Interface mutations in a minibinder against a VapC family toxin

Target, a type II toxin-antitoxin system VapC family toxin from Cystobacterineae: MPTPLADIPSPPPNLLLTEPVPSDALFFDTNCALNGTALAKAQGRHQKTLISSLVYAELTVRRKTTNSLKVIDTFLADLGIQIVPFDTSSARCFFDLSRQVRFDAPPLIRQQESPQACRNRLRFDLAIFAAALQHRATLITDNTNDFEHFPYRAYWKTRSEADLE

Starting design, an 85-residue minibinder: MKESALEQLLRVLKRVLRSGTPHDKSEIIQLLYAFVSDDDASKKQKKAAKKLLKQFKGNMTIPEFLNEFLKIFFLVDDDDDDDDD

The two are predicted to dock like this:
Amino acid sequence: MPTPLADIPSPPPNLLLTEPVPSDALFFDTNCALNGTALAKAQGRHQKTLISSLVYAELTVRRKTTNSLKVIDTFLADLGIQIVPFDTSSARCFFDLSRQVRFDAPPLIRQQESPQACRNRLRFDLAIFAAALQHRATLITDNTNDFEHFPYRAYWKTRSEADLE
Amino acid sequence: MKESALEQLLRVLKRVLRSGTPHDKSEIIQLLYAFVSDDDASKKQKKAAKKLLKQFKGNMTIPEFLNEFLKIFFLVDDDDDDDDD
């Protein structure tokens, strides 16, 4: 019987220094949360599926009415997608992650992107990843260009690696 | 009270996502036609949905349709601020 996500303890003090096996819960980034094939396969496997409140913010940013928000909320709830908050524990994980990433490395800066824009983008990526680590879930992301330079390789997979394509 | 075309379409797509049960493309096509005529859909959403409808009537699979429709539903502006000059 799978352990409910709410029963997963906060990361131990050494989580960022050790690489424990993640649970079978999936944590989607924004692009993967919009992928119907990934959603269908996760549903067919009865896998617990999570998104960060930061991802929820990205999914709702273009809605202009409260009725549109209610439709989004109902859709996510009906699929059993849990929205997890970005709280102080997430922020502590984010602090530890950001100390391990070299934000100014040339492979991370995109074409037409200033170093400041690159740092802001990577910080957002790391905030989402920190929430996934906090919940011991596997982050599903196809953004390999950024994530291949991050620590904790066991805690993220592409849709292909997770068989969600 | 009548559900909007969007709500009906999302209900059908939710069933596909949850059960994996094969669904006749014709029901989805009918709902998509209703969506492109829906007063609640923005002009930008209708334009994107009409393009998607043409592709879906061709060779697009239901999972591929779901991927593209979710992008319309979440990423295309839902307001009708008309920028016509």

The site on the target is a largely helical, hydrophobic surface formed by Leu34, Leu39, Ala40, Leu59, Val71, Ile72, Phe75 and Leu79. Around it lie Asn35, Gly36, Thr37, Gln43, Asp78 and a basic loop of Arg62, Arg63 and Lys64. The starting binder covers this surface with helices 1 and 4, and its acidic tail runs along the loop. All structures and binding effects described here are computed rather than measured.

Round 1 tests L17I/K46R. Binder Leu17, in helix 1, rests against target Gly36, Leu39, Ala40, Phe75 and Leu79, while Lys46, in binder helix 3, makes no lasting contact. Against the target, the L17I/K46R form is predicted to perform better than the starting design, and both mutations are kept. Ile17 retains target Leu39, Ala40 and Leu79, Arg46 stays out of the interface, and the backbone of binder Phe74 gains a hydrogen bond to target Arg63. Isoleucine may fit this patch better, although its effect cannot be separated from that of K46R.

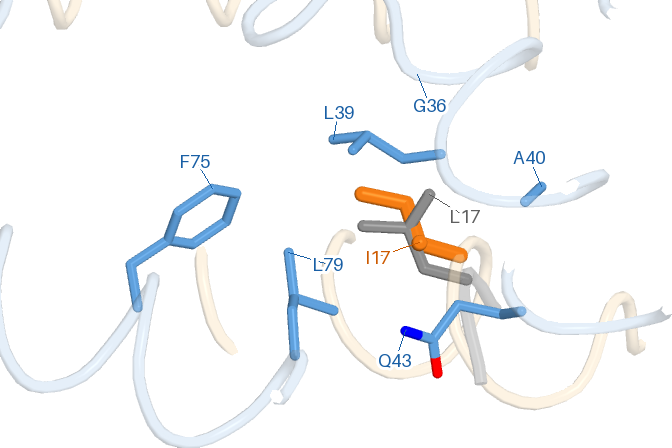
L17I beside target Leu39, Ala40, Phe75 and Leu79, with the old side chain in gray, the new one in orange and target residues in blue. Each close-up shows one of several predicted models, with close polar atoms joined by dashes; some don't hold up in repeat predictions, and the text doesn't count them.

Round 2 introduces E7Q/P63M/L66I. Binder Glu7, in helix 1, grazes target Val71; in helix 4, Pro63 grazes target Thr37 and Leu66 lies against target Gly36. For E7Q/P63M/L66I, predicted binding to the target is higher, and all three mutations are carried forward. Met63 now covers target Gly36 and Thr37, while Gln7 and Ile66 only brush their predecessors' partners. The longer reach of methionine is a plausible source of the gain, though it is not tested alone.

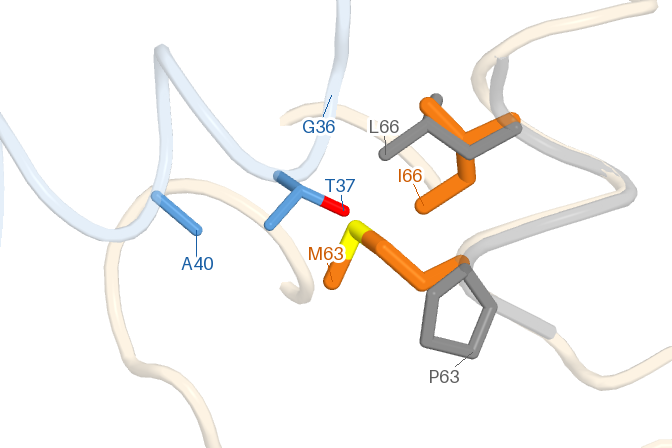
P63M/L66I near target Gly36, Thr37 and Ala40.

Round 3 makes N67E/L75E in helix 4. Binder Asn67 touches target Asn35 and hydrogen-bonds to the Gly36 backbone, and binder Leu75 lies on target Leu34 with its backbone bonded to target Arg62. It would seem that N67E/L75E leaves predicted affinity much lower, and the pair is dropped. Glu67 bonds to target Asn35 instead of Gly36, and Glu75 keeps its backbone bond but leaves target Leu34. Binder Phe74 also loses target Phe75. Likely costs are a charge beside a hydrophobic residue and the loss of the asparagine's hydrogen-bond donor.

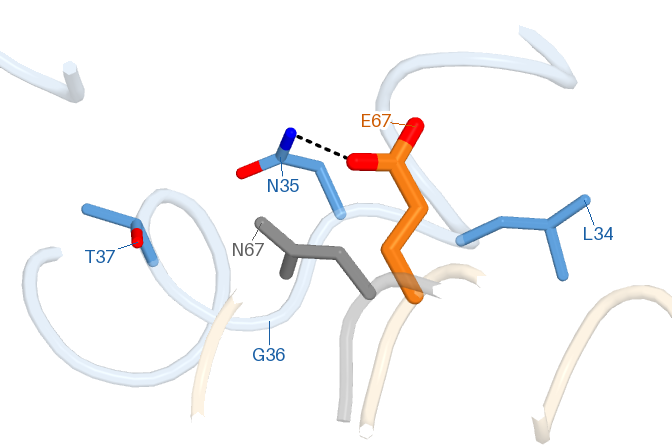
N67E with target Leu34, Asn35, Gly36 and Thr37.

Round 4 tests F74Q. Binder Phe74, in helix 4, sits among target Leu34, Leu59, Ile72 and Phe75. F74Q seems to diminish computed affinity sharply and is discarded. The variant cannot be placed reliably on the target, so its contacts are unknown. A smaller, polar amide probably cannot replace an aromatic ring in this hydrophobic pocket.

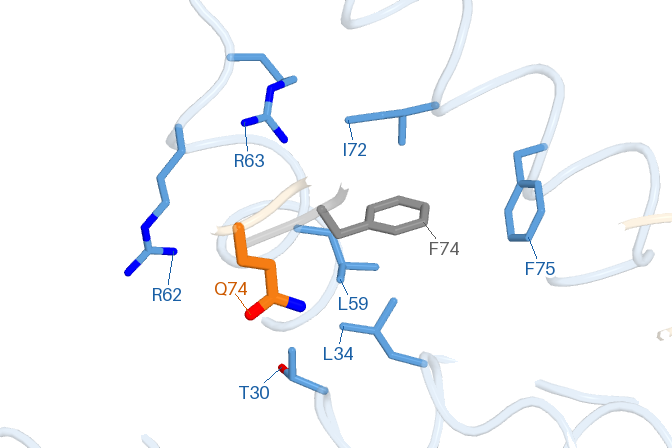
F74Q, overlaid on the earlier design's pose, among target Leu34, Leu59, Ile72 and Phe75.

Round 5 introduces I66H/D77R. Binder Ile66 lightly touches target Gly36, and Asp77, in the tail, forms a salt bridge with target Arg62. The I66H/D77R form is predicted to perform far worse than the best design so far and is not kept. No dependable bound arrangement emerges. Arg77 would face a residue of like charge, which suggests repulsion, but His66 may also contribute.

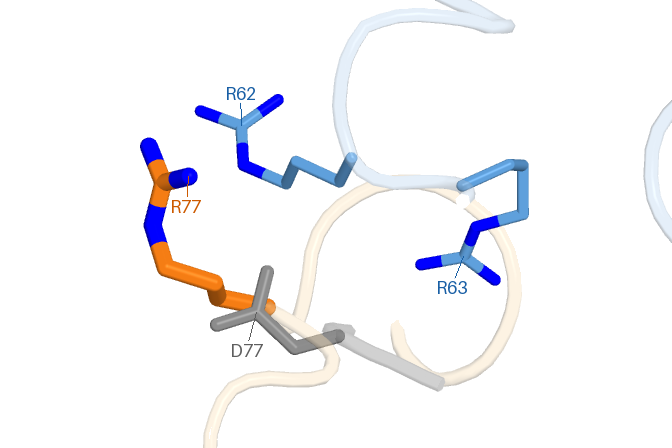
D77R next to target Arg62 and Arg63.

Round 6 combines R18K/N67V/F73N. Binder Arg18, in helix 1, and Asn67 hydrogen-bond to the target backbone at Asp78 and Gly36, respectively. Binder Phe73, in helix 4, contacts target Val71 and Ile72 and bonds through its backbone to target Arg63. For R18K/N67V/F73N, modelled binding is much lower, and the set is rejected. The binder's position is now uncertain. Valine has no side-chain donor and asparagine offers little hydrophobic surface, so either could be responsible, as could the shorter lysine.

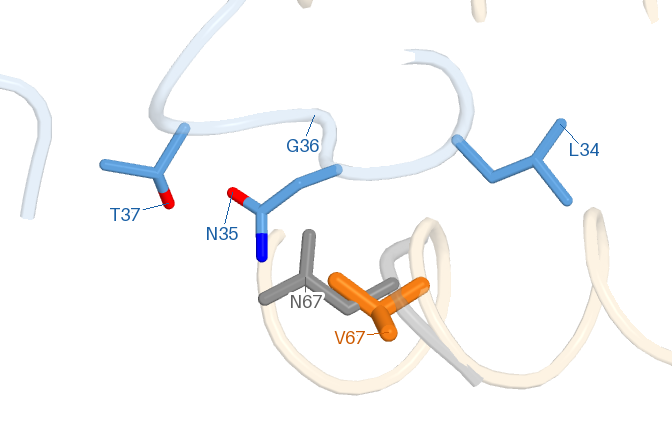
N67V beside target Asn35, Gly36 and Thr37.

Round 7 tests M63E/L75A. Binder Met63 covers target Gly36 and Thr37, and binder Leu75 meets target Leu34. It would seem that M63E/L75A leaves expected affinity far lower, so neither mutation is retained. Binder Glu63 and Asn67 both gain hydrogen bonds to target Thr37, but Glu63 no longer covers target Gly36, and Ala75 falls short of target Leu34. The new polar contacts apparently do not repay the lost hydrophobic packing.

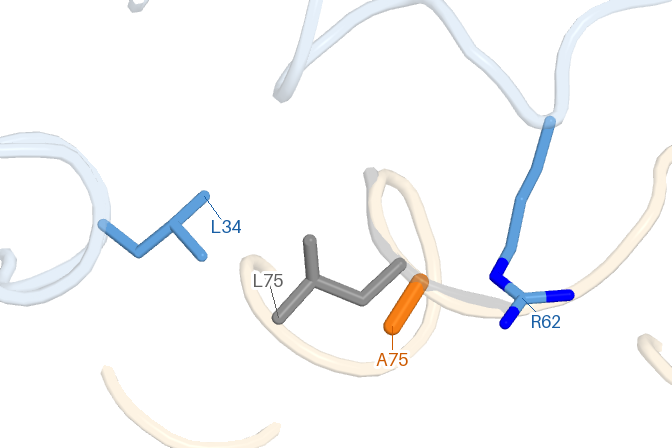
L75A with target Leu34 and Arg62.

Round 8 makes I17V/D78Y. Binder Ile17 contacts target Leu39, Ala40 and Leu79. The binder's own Asp78, in the tail, forms a salt bridge with target Arg63 and hydrogen-bonds to target Ser68 and the Lys64 backbone. I17V/D78Y seems to diminish predicted affinity and is set aside. Val17 keeps the same partners, whereas Tyr78 merely skims target Arg62. Binder Phe74 and Val76 lose their backbone bonds to target Arg63, and binder Phe73 loses target Val71. These changes point to a loosened tail as the likelier cause.

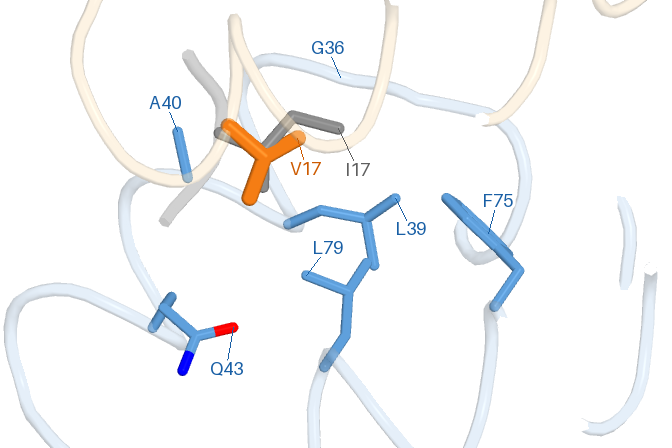
I17V near target Leu39, Ala40 and Leu79.

Round 9 examines F73K/D78Y. Binder Phe73 lies against target Val71 and Ile72, and binder Asp78 engages the target's basic loop. Against the target, the F73K/D78Y form is expected to perform far worse than the best design so far, which stands. The variant has no well-defined placement. Adding positive charge and removing negative charge near target Arg63 is probably unfavorable, as is losing the ring at position 73.

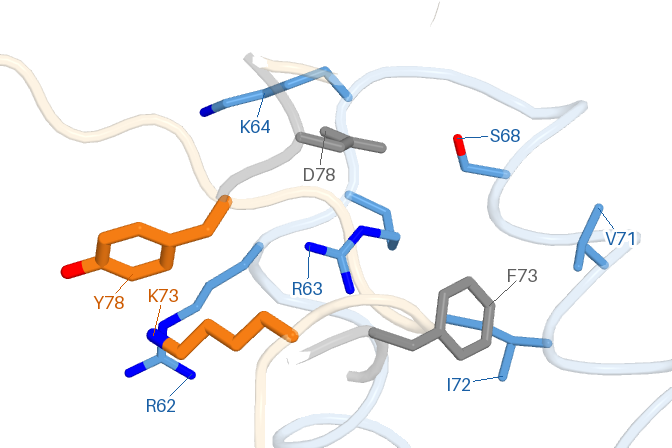
F73K/D78Y, superimposed on the earlier design's pose, with target Arg62, Arg63, Lys64, Ser68, Val71 and Ile72.

Round 10 introduces I17R/D77S/D78E. Binder Ile17 occupies the patch around target Leu39, while binder Asp77 and Asp78 pair with target Arg62 and Arg63. For I17R/D77S/D78E, computed binding is much lower, and the mutations are dropped. The complex is too uncertain for contacts to be assigned. Arginine would bring charge into a nonpolar patch and serine cannot form a salt bridge, so several penalties may combine.

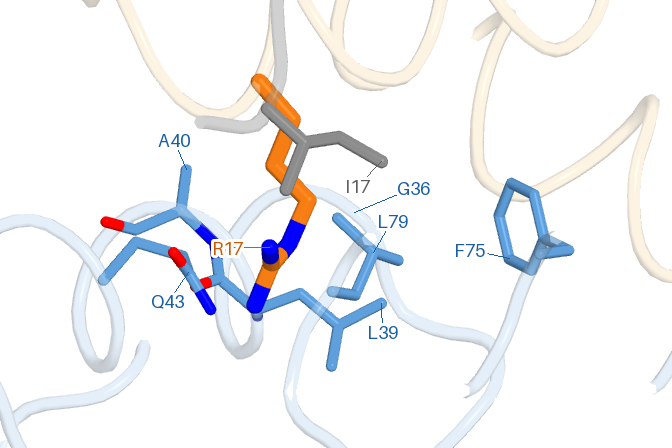
I17R, placed on the earlier design's pose, beside target Leu39, Ala40, Phe75 and Leu79.

Round 11 tests K14A. Binder Lys14, in helix 1, lies against target Phe75, Asp78 and Leu79 and forms a salt bridge with that aspartate. It would seem that K14A leaves predicted affinity much higher, and this variant becomes the best design so far. Ala14 keeps the same neighbors without the salt bridge. Binder Arg18 gains a hydrogen bond to target Gln43, although binder Phe73 loses target Val71 and binder Phe74 loses its bond to target Arg63. A small side chain may let helix 1 settle more snugly, outweighing a salt bridge that must compete with water.

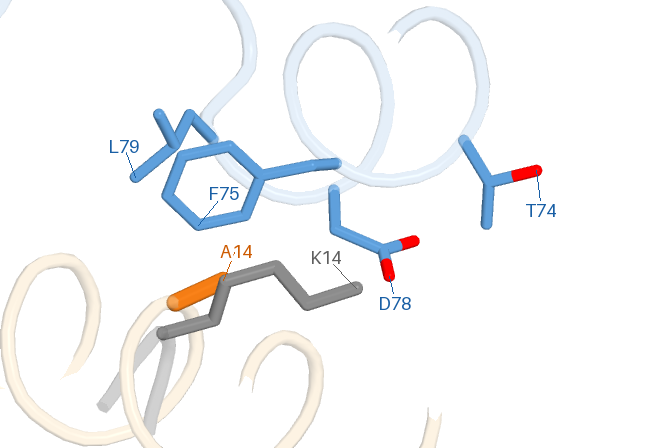
K14A facing target Thr74, Phe75, Asp78 and Leu79.

Round 12 makes L75M. Binder Leu75 touches target Leu34 with its side chain and bonds to target Arg62 through its backbone. L75M seems to leave modelled affinity essentially intact, and leucine stays. Met75 reproduces these contacts. Together with the glutamate and alanine variants, this suggests that the position needs a nonpolar side chain long enough to reach target Leu34.

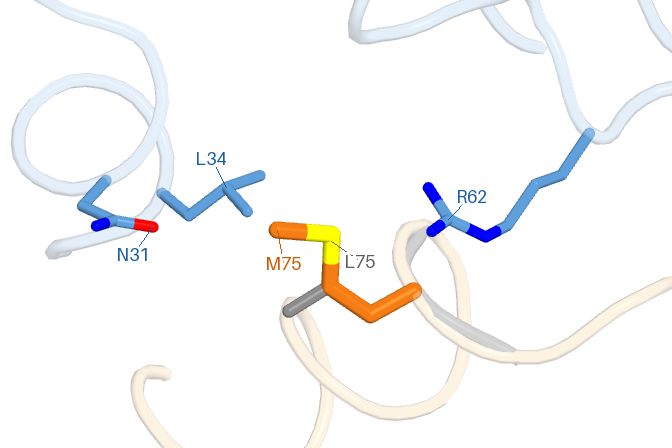
L75M near target Asn31, Leu34 and Arg62.

Round 13 combines A14L/M63W. Binder Ala14 meets target Phe75, Asp78 and Leu79, and binder Met63 covers target Gly36 and Thr37. The A14L/M63W form is predicted to perform worse than the best design so far and is not adopted. Both positions keep their partners, Trp63 also reaches target Ala40, and binder Phe73 regains target Val71. In helix 1, however, binder Gln7, Ile17 and Arg18 lose target Val71, Gly36 and Gln43, respectively. The added bulk may displace that helix.

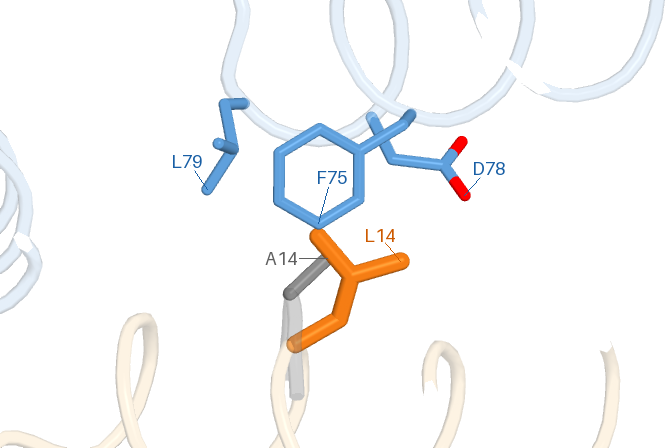
A14L with target Phe75, Asp78 and Leu79.

Round 14 tests L6F/A14L. Binder Leu6, in helix 1, rests on target Val71, and binder Ala14 again starts against target Phe75, Asp78 and Leu79. For L6F/A14L, predicted binding is far lower, and the pair is discarded. The new residues keep the old partners, but the same helix 1 contacts disappear as in round 13. The repetition implicates Leu14 as a wedge, with Phe6 possibly adding to the crowding.

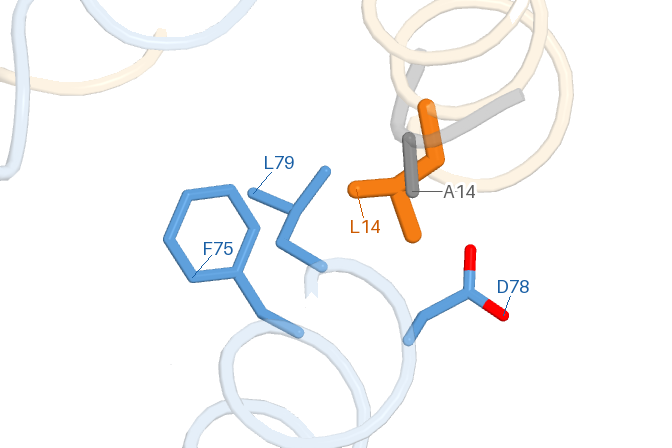
A14L in the L6F/A14L variant, beside target Phe75, Asp78 and Leu79.

Round 15 introduces L32A/Q45I. Binder Leu32, in helix 2, has no persistent target contact, and Gln45, in binder helix 3, only brushes target Arg63. It would seem that L32A/Q45I leaves computed affinity higher, and both mutations are kept. Ala32 and Ile45 engage the target no more than their predecessors, although binder Phe73 now lies against target Arg63. The contacts do not clearly explain the gain.

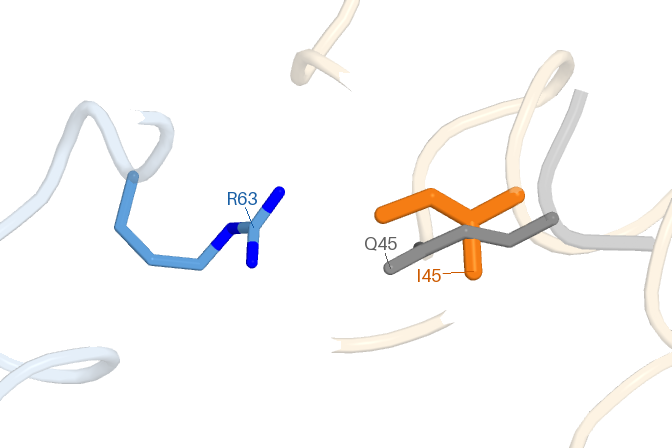
Q45I next to target Arg63.

The best design overall comes from round 15 and carries E7Q/K14A/L17I/L32A/Q45I/K46R/P63M/L66I. It is predicted to bind far better than the starting design, and its interface is modelled with confidence.

Final sequence: MKESALQQLLRVLARVIRSGTPHDKSEIIQLAYAFVSDDDASKKIRKAAKKLLKQFKGNMTIMEFINEFLKIFFLVDDDDDDDDD

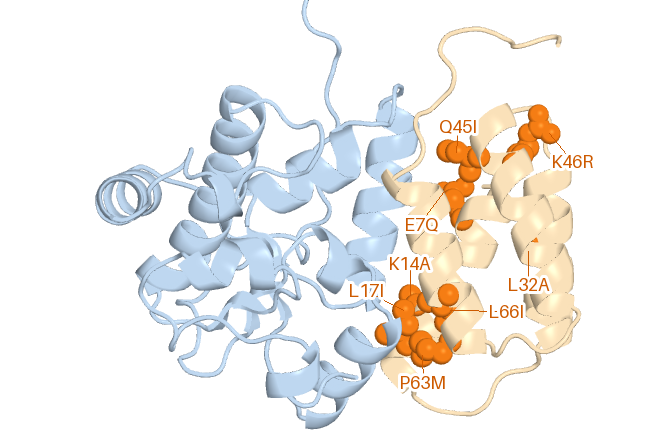
The whole final complex, with the target in pale blue, the binder in pale orange and side chains that differ from the start as orange spheres.

The predictions favor a binder with a hydrophobic center and an acidic tail. In helix 4, they favor aromatic Phe74 in the pocket of target Leu34, Leu59, Ile72 and Phe75, supported by binder Leu70, Phe73 and either leucine or methionine at 75. Binder Met63 and the donor Asn67 suit the edge at target Gly36 and Thr37. In helix 1, the clearest preference is for a small residue, alanine, at 14, flanked by nonpolar Leu6, Leu10 and Ile17 and the hydrogen-bonding Arg18. In the tail, Asp77 and Asp78 complement target Arg62 and Arg63.

The predictions disfavor a polar replacement for binder Phe74. On the less direct evidence of combined mutations, they also disfavor bulk at binder position 14, charge at 17, acidic residues at 63 and 67, polar or basic residues at 73, a short or acidic residue at 75, and loss of the aspartates that face the target's basic loop.